Side-chain fit in a minibinder against FlgB

A helical protein surface that mixes hydrocarbon with charged and polar groups poses a problem of fit: a binder must cover the greasy parts without stranding the polar ones away from water. The target here was FlgB, a rod protein of the bacterial flagellar basal body, and the binder was a two-helix miniprotein of 65 residues. All structures and binding outcomes were predicted by computer, not measured.

Target sequence: MIDHILGSDNYQLSLKLLDAAALRHQAIATNLANAETPGFKRIDLAPTFEQQLADHMRNPSNGSIDSIRPTLAQDPTARSEREDGNNVEIDRELLEMNRNALEYQFLTQYASDSIKRLKTAITGRVS

Starting binder: MSEMEKEIQKEVEKLEKILEEFREILRKMVKKYGGSDDPKLKQAIESEKGMIAAFSKFIDEIKEN

Computed backbone of the complex, before any changes:
Amino acid sequence: MIDHILGSDNYQLSLKLLDAAALRHQAIATNLANAETPGFKRIDLAPTFEQQLADHMRNPSNGSIDSIRPTLAQDPTARSEREDGNNVEIDRELLEMNRNALEYQFLTQYASDSIKRLKTAITGRVS
Amino acid sequence: MSEMEKEIQKEVEKLEKILEEFREILRKMVKKYGGSDDPKLKQAIESEKGMIAAFSKFIDEIKEN
Repeated sequence: MIDHILGSDNYQLSLKLLDAAALRHQAIATNLANAETPGFKRIDLAPTFEQQLADHMRNPSNGSIDSIRPTLAQDPTARSEREDGNNVEIDRELLEMNRNALEYQFLTQYASDSIKRLKTAITGRVS
Repeated sequence: MSEMEKEIQKEVEKLEKILEEFREILRKMVKKYGGSDDPKLKQAIESEKGMIAAFSKFIDEIKEN
């Protein structure tokens, strides 16, 4: 028997992506709050999460997706910085905020649909 | 049935915690930028309000189903 939706890797993947998008949103808000703080370096989702997730997708049987946790780190890809050492670009942060909000909305709809399908299979009810 | 309802409850509690973090972010943004005339900062505050409202509706939908 194939695992129930709540126990499937695809559902667990969507929850991990929701966690990552929530942390990215927090990073964007922090960057905006510090856009005029001298010396502040922007933060973003640490690239190790994407690397770990890609490794899991190549070989899902080697490890538990539960052990892959998103974290925040200083963004190593920042292009340039101002004279005061701050590298926050407000227009970029606002664009990233809009992109992240759309991703979050998609992931929440996917997770909601997954839960509804599982409830329907157990109760025989369509919601 | 009882175990599935417990798993859904745990997810709802996690999502409600995330929503409260977003509300705290909004409160800090309004405190720092709420008096700003910069239209991009005003738009960021409104975008955060919209995201919180949409996410709150998502959580309510899960709890009702």

Each candidate carried one mutation and was compared with the parent sequence, meaning the best design up to that point.

The first candidate carried E61->Y in the binder's second helix, where glutamate only grazed target S112 and K116. The predicted binding outlook was neutral, and the parent sequence stood. Tyrosine rested on target S112, while binder M1 lost contact with target I122.

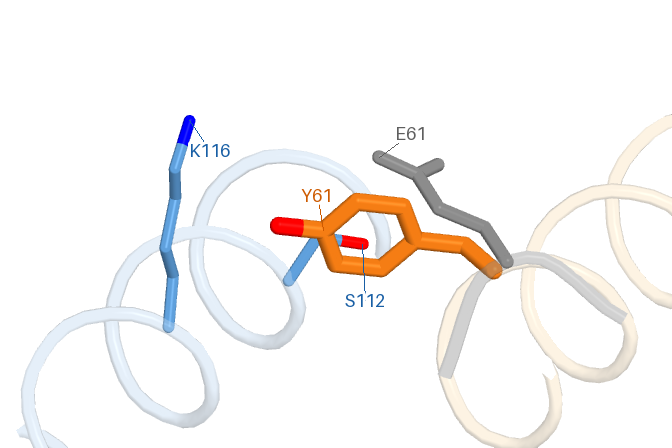
E61->Y beside target S112 and K116, with the old side chain gray, the new one orange and target residues blue. Each close-up shows one of several predicted models, with close polar atoms joined by dashes; the discussion ignores those that don't recur across predictions.

E61->V replaced the same loosely placed glutamate. It counted as a predicted upgrade to binding and entered the parent sequence. Valine lay against both target S112 and K116 and made a backbone hydrogen bond to target K119. A compact nonpolar group probably suited the space between the serine and the lysine's hydrocarbon stem.

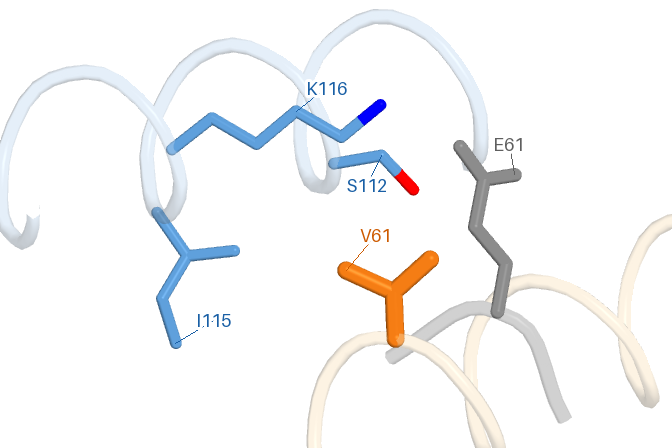
E61->V with target S112, I115 and K116.

E48->T altered a second-helix glutamate that lay against target H25 and hydrogen-bonded to it. Put simply, the binder was expected to stick much as before, and glutamate stayed. Threonine hardly reached the histidine and the pose shifted, with binder K14 trading target D19 for Q12 and D66. The new contacts may have offset the losses.

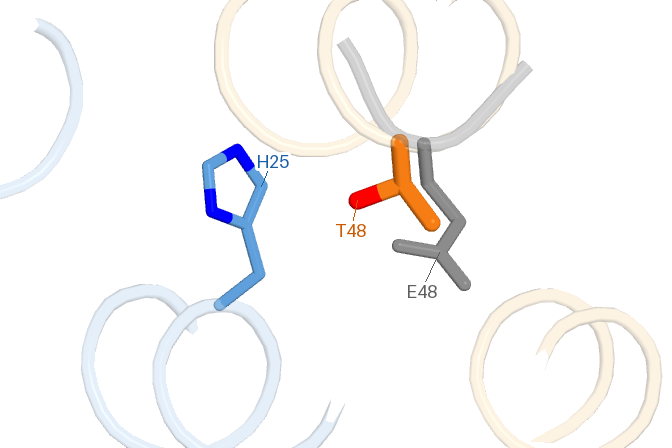
E48->T with target H25, the old binder laid onto the new pose.

V61->M exchanged the valine lying against target S112 and K116. The change seemed to hurt predicted binding and was dropped. Methionine still touched target K116 but lost S112 and the backbone bond to K119, suggesting that a long, flexible chain fitted less well than a short, branched one.

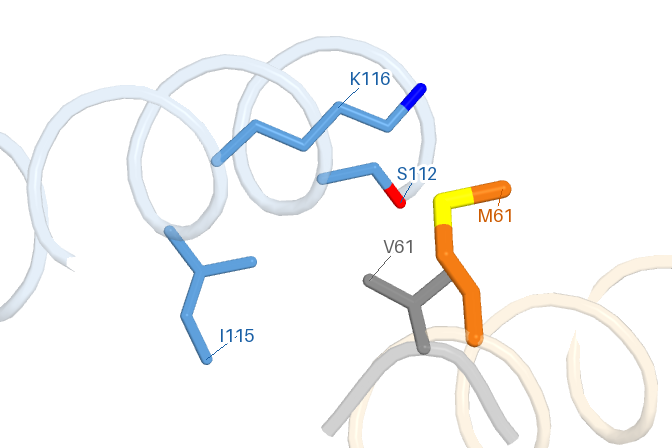
V61->M with target S112, I115 and K116.

A44->W put tryptophan in the second helix, where alanine lightly brushed target L94 and M97. What it did was reduce predicted binding, so alanine remained. No reliable pose emerged, leaving crowding by the large ring a plausible but unconfirmed explanation.

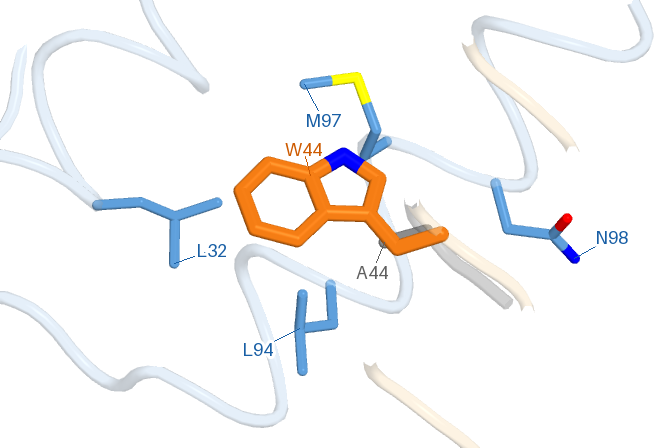
A44->W with target L32, L94, M97 and N98.

E11->Q removed the charge from a first-helix residue resting on target L15. When introduced into this binder, it had little effect on modelled binding and was not kept. Glutamine hydrogen-bonded to target Y11 instead, apparently an even exchange.

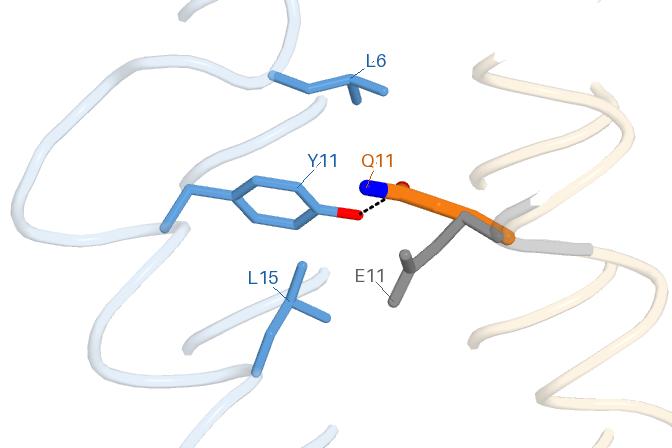
E11->Q with target L6, Y11 and L15.

E64->S shortened a residue in the binder's tail that made a backbone hydrogen bond to target K119. The computed outlook for binding was neutral, leaving the parent sequence unchanged. Serine kept the bond, which presumably depended little on the side chain.

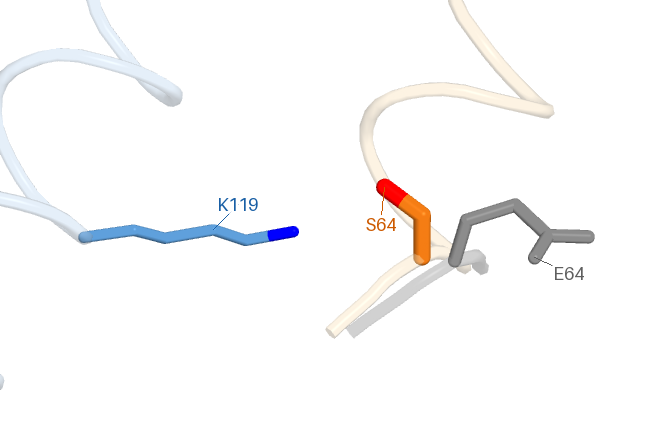
E64->S with target K119.

I25->F replaced a first-helix isoleucine that touched target Q26 and A29. This amounted to a large upgrade in predicted binding, and the candidate became the parent sequence. Phenylalanine kept target A29 and reached H25, L32 and M97. Binder M29 also gained contact with target L32, as did binder A44 and E48 with target M97. The broad ring probably filled space between the target's helices, burying more nonpolar surface than isoleucine could.

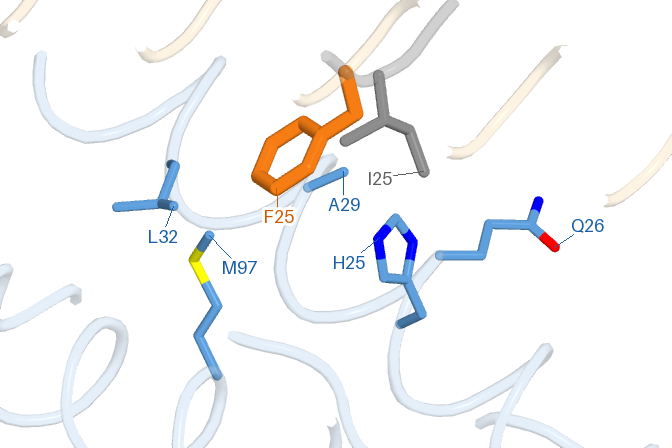
I25->F with target H25, Q26, A29, L32 and M97.

A44->I enlarged the alanine, which now sat against target L94 and M97. In plain terms, this binder was predicted to stick less tightly, and it was set aside. Isoleucine retained only target L94, and binder S47 lost its packing against target N98. Together with the tryptophan result, this suggested that the helices approached too closely here for a bulky side chain.

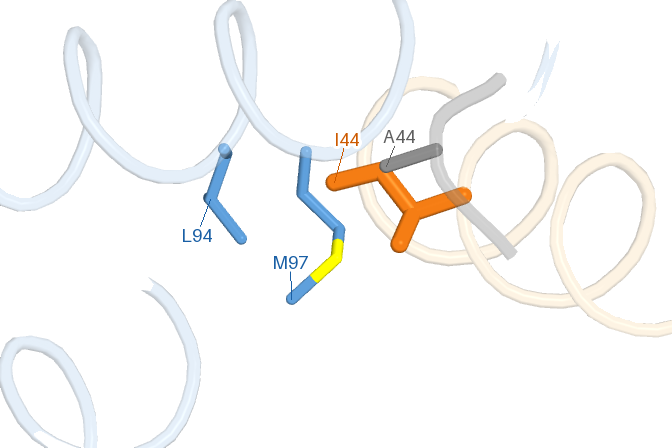
A44->I with target L94 and M97.

F22->P substituted proline for a first-helix ring that contacted target A22, H25 and Y104. The change appeared to hurt modelled binding severely, and phenylalanine stayed. Proline made only glancing contact with target H25. It also lacks the amide hydrogen that a helix needs, so lost packing and a disturbed backbone may both have contributed.

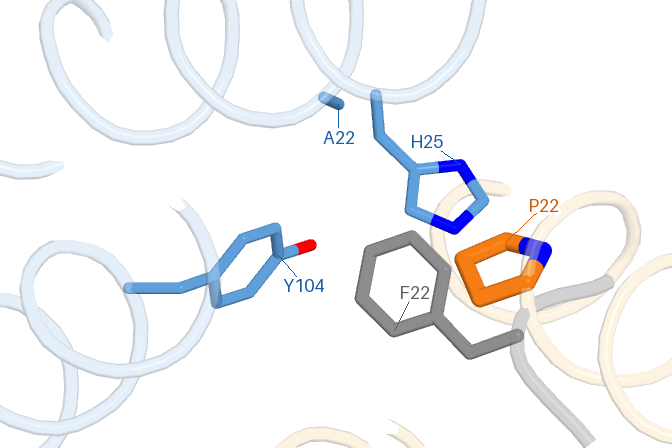
F22->P with target A22, H25 and Y104.

K14->E reversed a charge on the first helix. This lysine had formed a salt bridge with target D19 in the starting design but had no consistent partner in the parent sequence. What the mutation did, essentially, was leave predicted binding as it was, and it was not adopted. Glutamate found no lasting partner either, implying that the charge here mattered little.

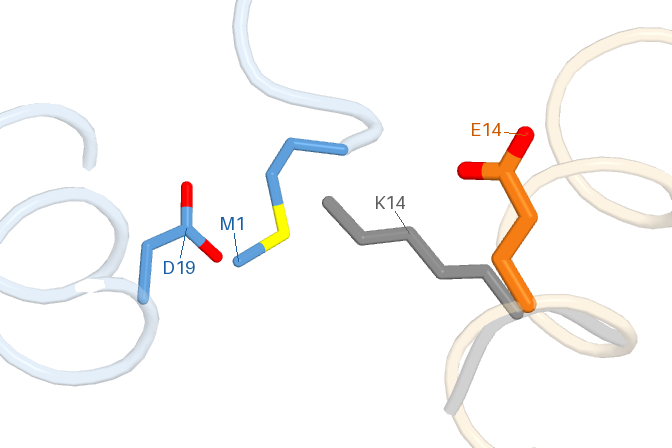
K14->E with target M1 and D19.

E64->R reversed the charge of the tail residue that shared a backbone hydrogen bond with target K119. Once introduced, it had no clear effect on computed binding, and glutamate was retained. The bond survived as it had with serine, again suggesting indifference to the side chain.

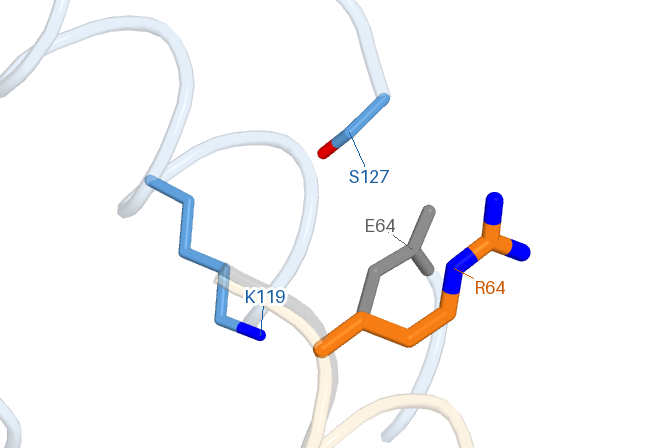
E64->R with target K119 and S127.

M51->L changed a second-helix methionine nestled against target H25, A101 and Y104. The binding outlook was predicted to be neutral, so the parent sequence stood. Leucine held target A101 and Y104 but not H25, while binder I18 gained contact with target A22, perhaps in compensation.

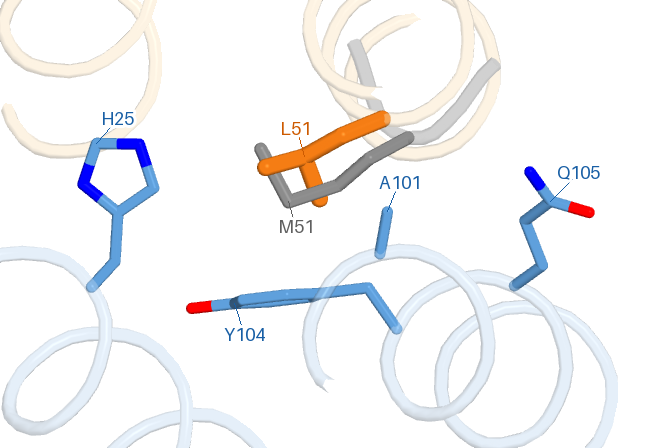
M51->L with target H25, A101, Y104 and Q105.

F55->L replaced a second-helix phenylalanine that leaned on target Y104. It could be regarded as an upgrade to predicted binding and was carried forward. Leucine still touched that tyrosine, and binder I18, A54 and F58 gained contacts with target A22, T108 and L15, respectively, although binder M29 and A44 lost target L32 and L94. The smaller side chain may have let its neighbours settle closer.

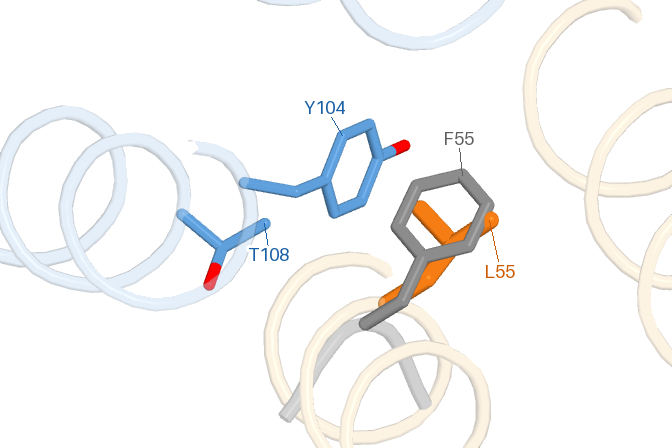
F55->L with target Y104 and T108.

K63->Q neutralized a lysine at the end of the second helix that scarcely reached target K119. Simply put, the candidate was expected to hold on about as tightly as before, and lysine stayed. Glutamine made no persistent contact, consistent with a position outside the main interface.

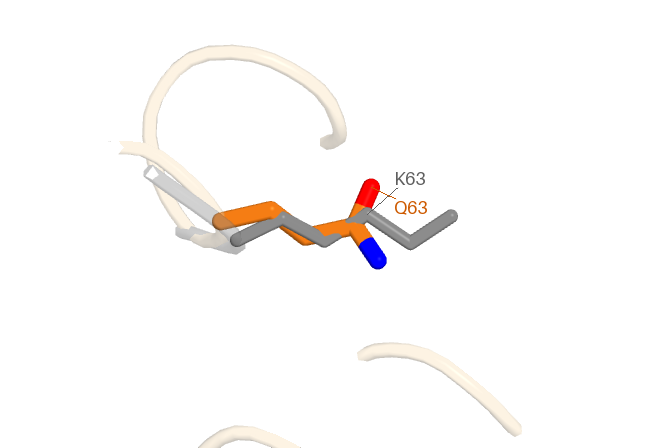
K63->Q, with no target residue near enough to be drawn.

M51->I placed a branched side chain where methionine met target H25, A101 and Y104. The change seemed to do nothing to predicted binding and was not kept. Isoleucine preserved those contacts, so this site, which had also accepted leucine, apparently tolerated several nonpolar shapes of similar size.

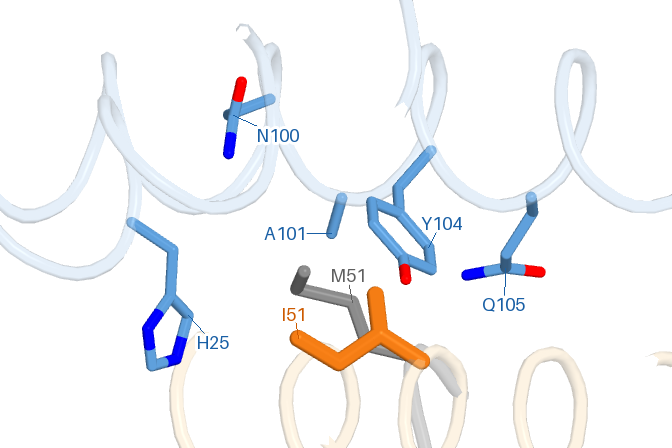
M51->I with target H25, N100, A101, Y104 and Q105.

The best design overall combined I25->F + F55->L + E61->V. Its predicted binding was far better than that of the start, and its interface was modelled with confidence.

Final binder: MSEMEKEIQKEVEKLEKILEEFREFLRKMVKKYGGSDDPKLKQAIESEKGMIAALSKFIDVIKEN

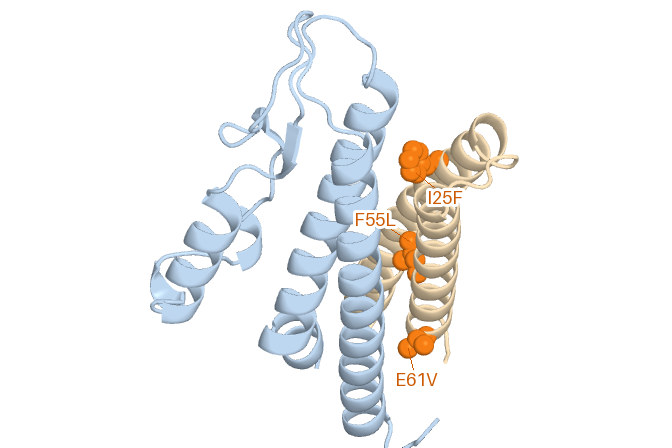
The whole final complex, with the target pale blue, the binder pale orange and the side chains that differ from the start as orange spheres.

The predictions favored a largely nonpolar binder face with each side chain sized to its site. On the first helix, that meant aromatic rings at binder positions 22 and 25, flanking target H25 and reaching target Y104 and M97, respectively. On the second, it meant a small alanine at 44, a medium nonpolar residue at 51, leucine rather than phenylalanine at 55, and a compact valine at 61 against target S112 and K116. Binder F58 covered a broad patch that included target L15, L18 and A111, although it was never varied.

The polar substitutions tried at binder positions 11, 14, 48, 63 and 64 made little predicted difference, even when they reversed a charge. The choices to avoid, according to the predictions, were proline in place of the ring at 22, bulk at 44 and methionine in place of valine at 61.